# Antibody recognition of a fulvocin C-related protein

The surface this antibody Fv covers has two parts: a helical face where hydrophobic side chains lie among charged ones, and neighbouring loops rich in polar and acidic residues. It belongs to the bacteriocin fulvocin C-related protein of Xanthomarina gelatinilytica. All structures and changes in binding described here are computed, not measured.

Target sequence: MKKILILILVTAFHFSCENSDIEIDNYEQEQIENVLALEGQNQRDAYVLLDNKLKYKLWFDKLNYTKSNLSVEQANAVDKLLTIIEPNFFEFENSKNSKYINRIEDWMLLAKKTFNKKEFILTFVTINNQRVDYDGGCACNRSEDYCWFSDCESSSCNSSYTGCGLLWNSTCNGECV

Starting antibody: VH: EVQLQQSGAELVRPGASVKLSCTGSGFFQWDGVVHWVKQRPEQGLEWIGRINSEKGETKYDPKFQGKATMTADTSSNTAYLQLSSLTSEDTAVYYCARRFFMFRYYWGQGTTLTVSS VL: DIVMTQSQKFMSTSVGDRVSVTCKASQNIDEFLAWYQQKPGQSPKALIYSAVIRASGVPDRFTGSGSGTDFTLTISNVQSEDLAEYFCQQNYKRPLTFGAGTKLELK

Here is the predicted structure of the unmutated complex.
């Protein structure tokens, strides 16, 4: 708290501090934990049902926890992403998220310099830092091709829900081929 | 900064072959798909194909099958476009492009190829 | 192949005007459309992607709209530096295809 406040005062002339941690009650925390205990498509389905506040809290906590295992440069990139996102970030999927998308695009320049593809996927495209394979469903978004080895291609799979792409904020509409 | 640097202008005779290059700097190693595009004033922009340099996989527009050959060298972050059996119809500016974020592409500066007797 | 049609090859305008460049796809391409600006001797510059998202550094006077088959690039308050050729491009299905272009001219 006080260390965050000191950092905020140094940069406060040019940045908002509203995008820090948020308080949730025990019931809300249980909803997040229930999502994290699931796997595969069941996990994505449960995540999609979280409201925006809880999606934000899930990613805020995951990203801050993950920083302890990252390089200084990688941790700095995480911190910059945390200054951009807020609960309202999750109101629209990435391809339609005009309020935030240009700041995310600028941030992506930094992220691609400091993370390799697999590190990026584990940090920003999974909620538990583990590669996840999905039974019988779409596993990627065609605009945000974060497939482990291959390209995200159109397929006959059906999905209209989020749970793919950066911070799971894009529709799953393709398969990694 | 992300940049795609293409090889210099080429003046070649009909029937010859030419190999054009496109070198990326920065972060392109983990996003290794390179697209090639031909531009002529009256024909507009035509997609030639793309190569996934990580897998060595290619996809071509059928119109360029047999005319164009795409290869890549991942160690130098360079993609190549070879054009064979050159004719005056191959006179064009050739671009490489790579996806950065979403479907926003970065484009090389273009290579002018002139096929003339 | 998906045919991208820009029905106007040339459009005349004046500084300060509002101009709309249209593009029609031969089949549904959802939002997978980009708009490019190209000036003589330069490579294409991305203006809009995903039909409506303005690329970083592109002025607010450029807006994209549409989905499915009918797409529009609108330039409000046209400036002299906006005199260029404008292409649409679909990213829905290979081969990637482009419109023939619309040249924006002063007058």

Antibody residues carry the prefix H: (heavy chain) or L: (light chain) and are numbered sequentially along each chain; target residues have no prefix. Each step mutates the working design, the best found so far.

## 1. L:Tyr92

On this prediction, asparagine in place of L:Tyr92 would make binding stronger. Both residues hydrogen-bond to Arg142 through the CDR-L3 backbone, but asparagine also bonds through its side chain. An amide oxygen suits arginine's donor groups, which may outweigh the loss of the neighbouring bond from the L:Asn91 backbone. The mutation is kept.

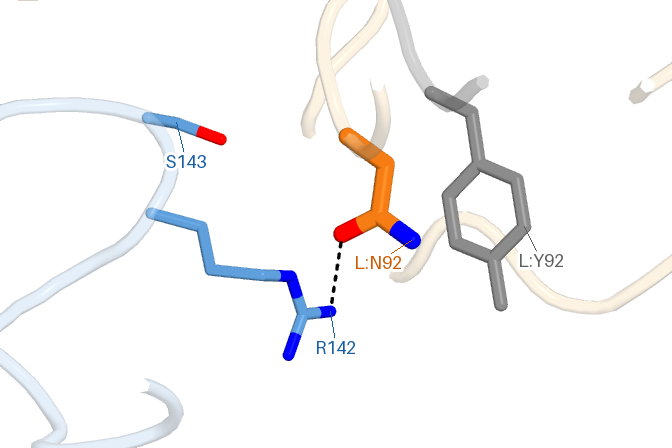
Asparagine (orange) in place of L:Tyr92 (gray), with target residues Arg142 and Ser143 in blue. Only one of the repeated predictions is pictured each time, with dashes for its possible hydrogen bonds; the description keeps to bonds found in a majority of the models.

## 2. H:Trp30, H:Arg104, L:Tyr49 and L:Ile53

There is reason to expect that tyrosine in place of H:Trp30, asparagine for H:Arg104, lysine for L:Tyr49 and phenylalanine for L:Ile53 make binding far weaker. In the working design, H:Trp30 of CDR-H1 lies against Lys112, Asn116, Lys117, Phe120 and Tyr146, while H:Arg104 forms a salt bridge with Glu105. Smaller replacements may sacrifice these contacts, but the mutant cannot be placed reliably, so the cause is uncertain. The set is discarded.

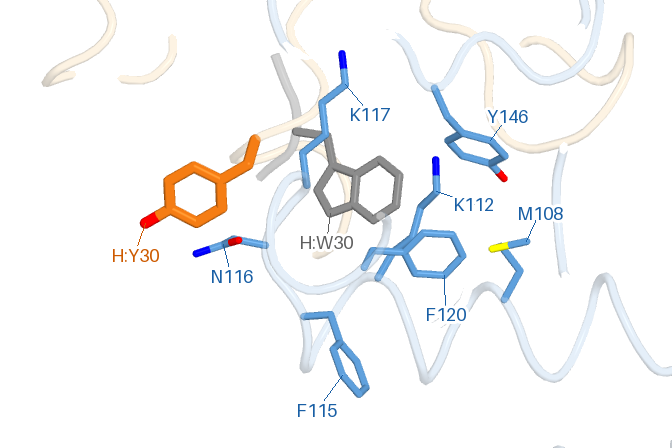
Tyrosine in place of H:Trp30, with the target's Lys112, Lys117, Phe120 and Tyr146.

## 3. H:Val33, H:Glu54, H:Lys55 and H:Phe101

If histidine replaces H:Val33, tyrosine H:Glu54, leucine H:Lys55 and glutamine H:Phe101, binding is predicted to go down. In CDR-H3, glutamine bonds to the Glu105 backbone but gives up the ring's contact with Ile104. H:His33 gains a hydrogen bond to Asp151, while H:Leu55 loses the bond to the Val177 backbone. New polar contacts may not repay the loss of aromatic packing, though no mutation is isolated. None is kept.

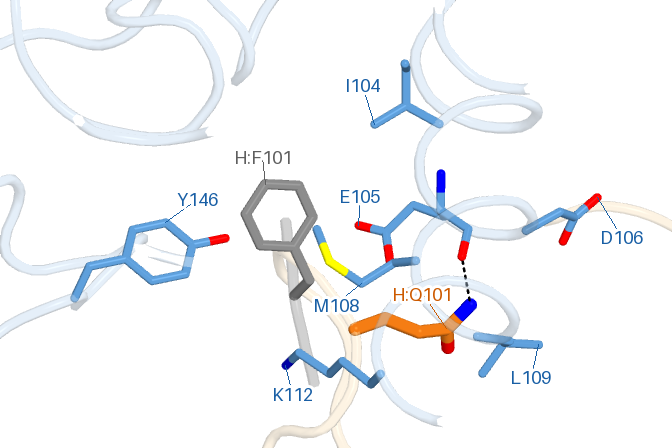
Glutamine in place of H:Phe101, with the target's Ile104, Glu105, Met108 and Leu109.

## 4. H:Phe100

Aspartate in place of H:Phe100, compared with the working design, produces far looser predicted binding. This CDR-H3 ring rests on Glu105, Met108, Leu109 and Lys112 along the helix. The mutant yields no trustworthy bound structure, but a carboxylate is probably costly to bury beside methionine, leucine and another acid. Phenylalanine stays.

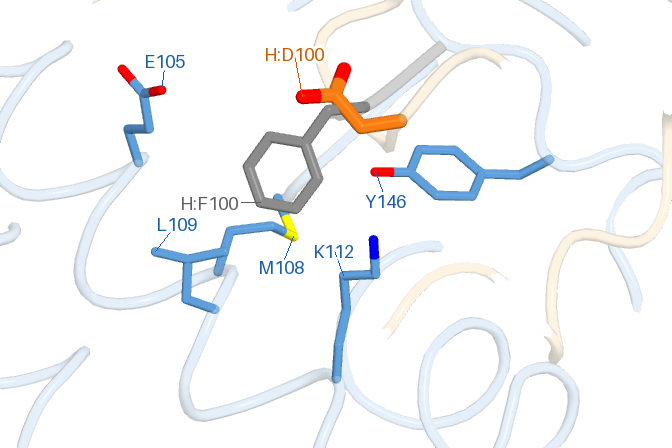
Aspartate in place of H:Phe100, with the target's Glu105, Met108, Leu109 and Lys112.

## 5. H:Arg99, H:Phe101, H:Met102 and L:Ser50

Aspartate in place of H:Arg99, valine for both H:Phe101 and H:Met102, and arginine for L:Ser50 leave the modelled hold on the target looser. The antibody shifts: H:Val101 meets Glu105 and Leu109 instead of Ile104 and Met108, and H:Phe100 loses its packing against Met108 and Lys112. L:Arg50 gains a hydrogen bond to Ser143, but the valines may be too short to keep CDR-H3 seated. The working design stands.

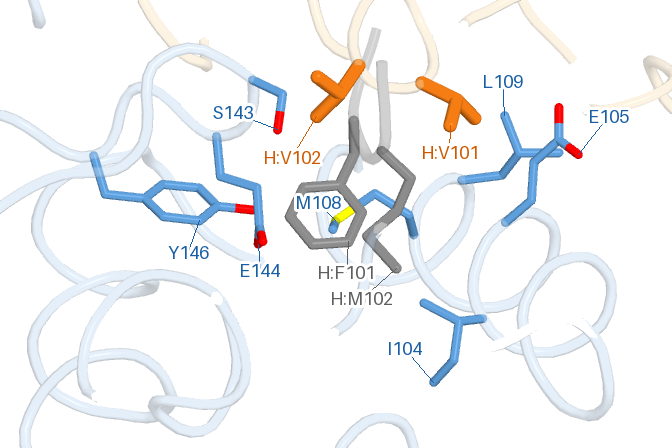
Valines in place of H:Phe101 and H:Met102, with the target's Ile104, Met108, Ser143 and Glu144.

## 6. H:Arg99

For predicted binding, proline in place of H:Arg99 is essentially inconsequential. In the working design this CDR-H3 arginine only grazes Lys112, Arg142, Ser143 and Asp145, and proline grazes Lys112 alone. There seems to be little here to lose. Arginine is retained.

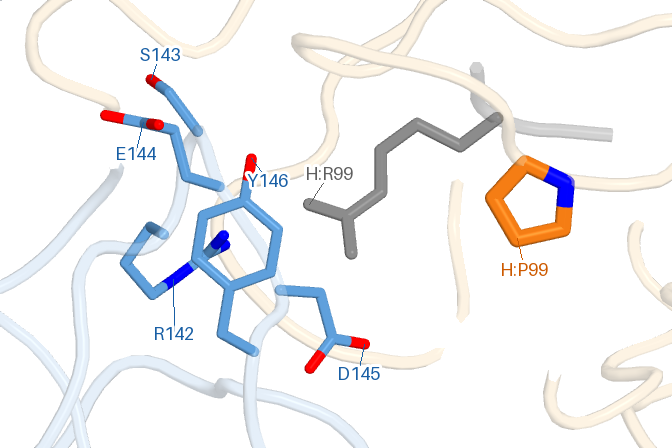
Proline in place of H:Arg99, with the target's Arg142 through Tyr146.

## 7. H:Phe101 and H:Arg104

On this prediction, tryptophan in place of H:Phe101, with lysine for H:Arg104, would strengthen binding. Tryptophan keeps the contacts with Ile104 and Met108, extends to Ile101, Glu105 and Glu144, and hydrogen-bonds to Glu144 and Tyr146. An indole offers both a broad nonpolar face and a donor group, suiting this boundary between helix and loop. Lysine preserves the salt bridge to Glu105, so tryptophan is the likelier contributor, although neither is tested alone. Both are kept.

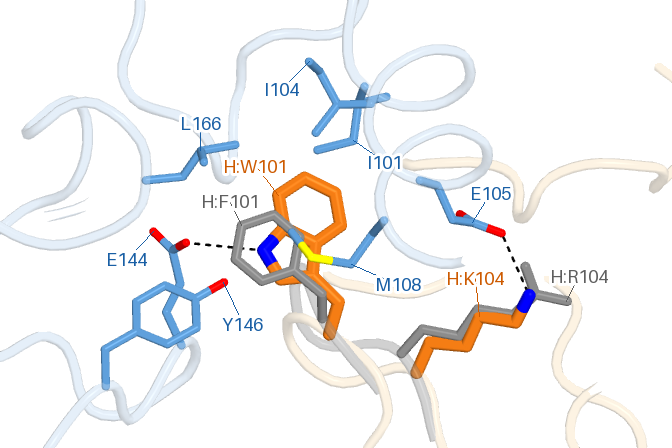
Tryptophan in place of H:Phe101 and lysine in place of H:Arg104, with the target's Ile104, Glu105, Met108, Glu144 and Tyr146.

## 8. H:Asp31, H:Trp101, L:Glu31 and L:Asn92

Glutamine in place of H:Asp31, phenylalanine for H:Trp101, asparagine for L:Glu31 and tyrosine for L:Asn92 can be expected to make binding far weaker. Phenylalanine still covers the helix but loses Glu144 and Tyr146, consistent with a role for the indole's hydrogen bonding. L:Tyr92 keeps the backbone bond to Arg142, and the other two sites make marginal contact at most, though their effects cannot be separated. All four are dropped.

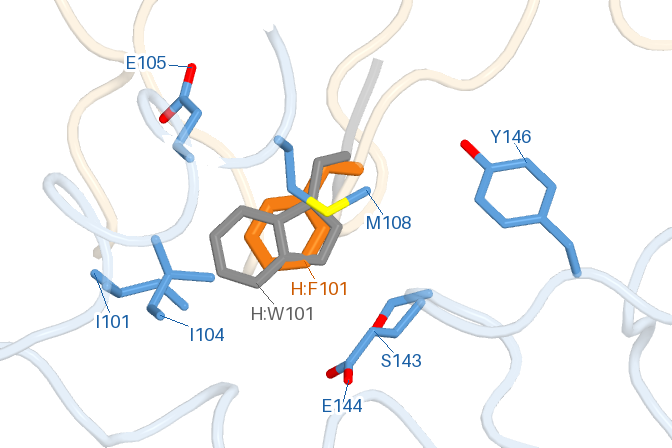
Phenylalanine in place of H:Trp101, with the target's Ile104, Met108, Glu144 and Tyr146.

## 9. H:Arg50, H:Phe100, H:Met102 and L:Tyr49

If tyrosine replaces H:Arg50, alanine H:Phe100, valine H:Met102 and methionine L:Tyr49, computed binding falls sharply. Alanine cannot span Met108, Leu109 and Lys112 as the ring does. The H:Arg50 salt bridges to Asp151 and Glu153 also disappear, as does the hydrogen bond from framework residue L:Tyr49 to Glu105. Step 4 makes the missing ring a plausible part of the cause. Nothing is carried forward.

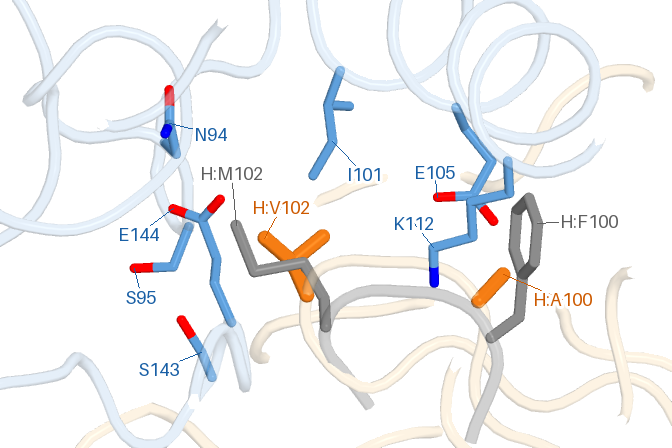
Alanine in place of H:Phe100 and valine in place of H:Met102, with the target's Ser95, Glu105, Lys112 and Glu144.

## 10. H:Arg50, H:Lys104, L:Ser50 and L:Ala55

Glycine in place of H:Arg50, histidine for H:Lys104, aspartate for L:Ser50 and leucine for L:Ala55 produce looser predicted binding than the working design. Histidine, usually neutral, trades the Glu105 salt bridge for a hydrogen bond, and glycine abandons Asp151 and Glu153. Although L:Asp50 bonds to Ser143, the light chain loses hydrogen bonds to Asn102 and Glu105. Erosion of this polar network may explain the result, and the set is discarded.

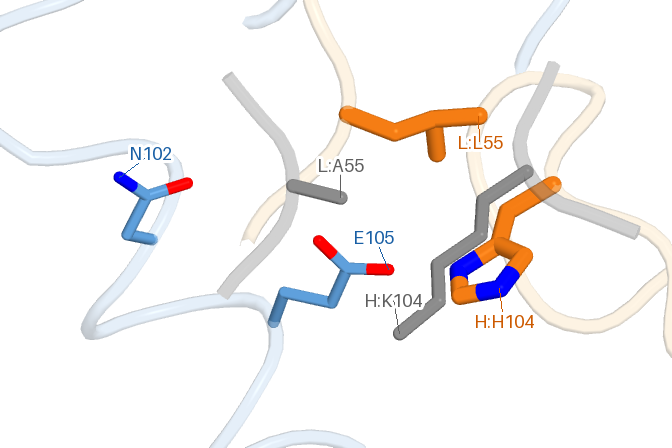
Histidine in place of H:Lys104 and leucine in place of L:Ala55, with the target's Asn102 and Glu105.

## 11. L:Asn91

Phenylalanine in place of L:Asn91 leaves the predicted hold about as it was. Either residue at this CDR-L3 position only brushes Arg142, so the ring apparently finds no surface to cover. Asparagine stays.

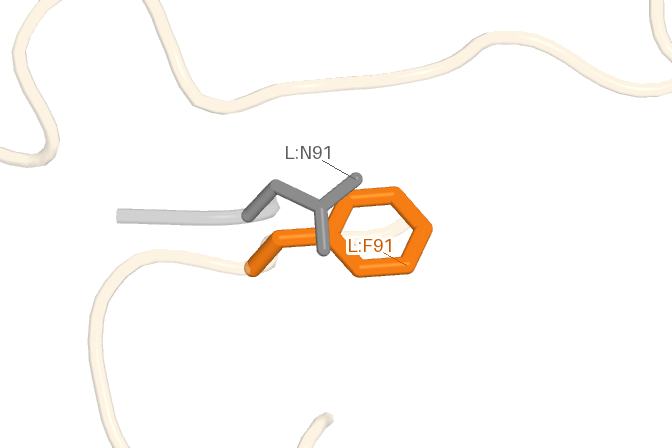
Phenylalanine in place of L:Asn91, with no target residue near enough to show.

## 12. H:Asp31 and L:Arg94

For modelled binding, tyrosine in place of H:Asp31, with asparagine for L:Arg94, is of little consequence. The aspartate has no stable partner, and tyrosine scarcely reaches Lys117. Salt bridges from L:Arg94 to Glu153 and from H:Arg50 to Asp151 vanish, suggesting that they contribute little, perhaps because water competes for these charges. Neither mutation is kept.

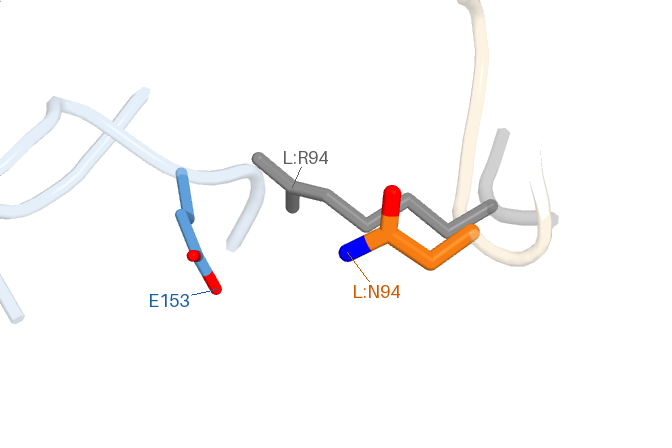
Asparagine in place of L:Arg94, with the target's Glu153.

## 13. H:Asn52, H:Phe103, L:Asp30 and L:Arg94

On this prediction, aspartate in place of H:Asn52, glycine for H:Phe103, asparagine for L:Asp30 and glutamate for L:Arg94 would make binding stronger. The contacts do not readily explain why. Glycine gives up packing against Ser143, the salt bridges of L:Arg94 and H:Arg50 disappear, and H:Trp101 loses its bond to Tyr146. New packing of H:Val2 against Leu109 and L:Ser56 against Asn102 may reflect a closer fit to the helix. All four enter the working design, with no individual credit assignable.

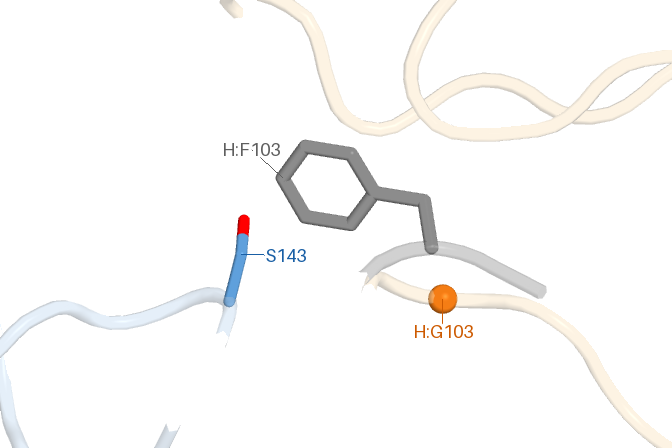
Glycine in place of H:Phe103, with the target's Ser143.

## 14. L:Glu31, L:Tyr49, L:Ser56 and L:Asn92

There is reason to expect that leucine in place of L:Glu31, histidine for L:Tyr49, arginine for L:Ser56 and glutamate for L:Asn92 make binding far weaker. In CDR-L2, arginine forms a salt bridge with Asp106 but forfeits serine's contacts with Asn102 and Glu105. Histidine loses tyrosine's hydrogen bond to Glu105, and the L:Glu92 side chain bonds to Ser154 rather than Arg142. The new ion pair apparently cannot compensate for these losses. The set is dropped.

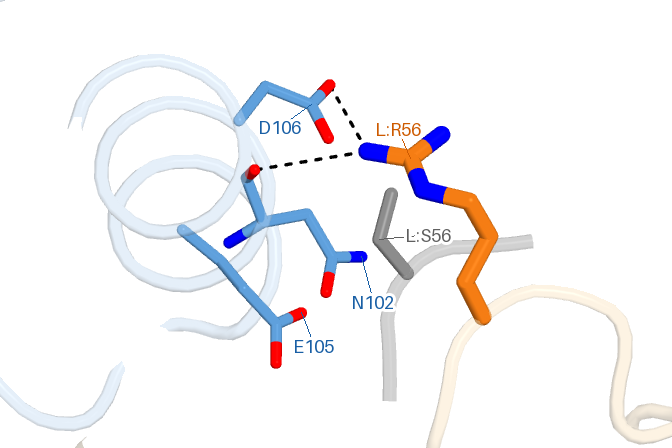
Arginine in place of L:Ser56, with the target's Asn102, Glu105 and Asp106.

## What the target asks of a binder

The best design combines steps 1, 7 and 13 and is predicted to bind far more strongly than the starting antibody.

Final antibody: VH: EVQLQQSGAELVRPGASVKLSCTGSGFFQWDGVVHWVKQRPEQGLEWIGRIDSEKGETKYDPKFQGKATMTADTSSNTAYLQLSSLTSEDTAVYYCARRFWMGKYYWGQGTTLTVSS VL: DIVMTQSQKFMSTSVGDRVSVTCKASQNINEFLAWYQQKPGQSPKALIYSAVIRASGVPDRFTGSGSGTDFTLTISNVQSEDLAEYFCQQNNKEPLTFGAGTKLELK

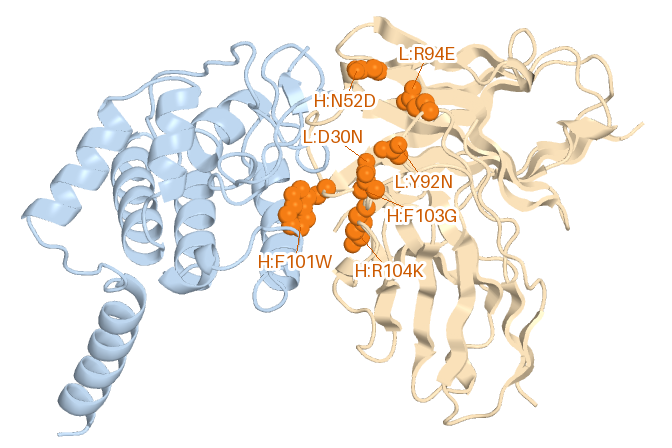
The final complex, with the target pale blue, the antibody pale orange and side chains that differ from the start as orange spheres.

The predictions favor large aromatic side chains on the helical face. H:Phe100 covers Met108, Leu109 and Lys112, while H:Trp101 lies against Ile101, Ile104 and Met108 and hydrogen-bonds to Glu144. H:Trp30 packs broadly near Phe120 and Tyr146, and flexible H:Met102 reaches the adjoining loops, although neither is tested alone.

Around this core, they favor a positive charge at H:104 and a hydrogen-bonding tyrosine at L:49, both facing Glu105, a small polar residue at L:56, and an amide at L:92 for Arg142. Salt bridges to Glu153 appear dispensable, and H:99 and L:91 each tolerate the substitution tried.

The predictions argue most directly against an acid at H:100. They also disfavor combinations that shrink the aromatic core or disturb the light chain's hydrogen bonds to Asn102 and Glu105, even when new polar contacts form elsewhere.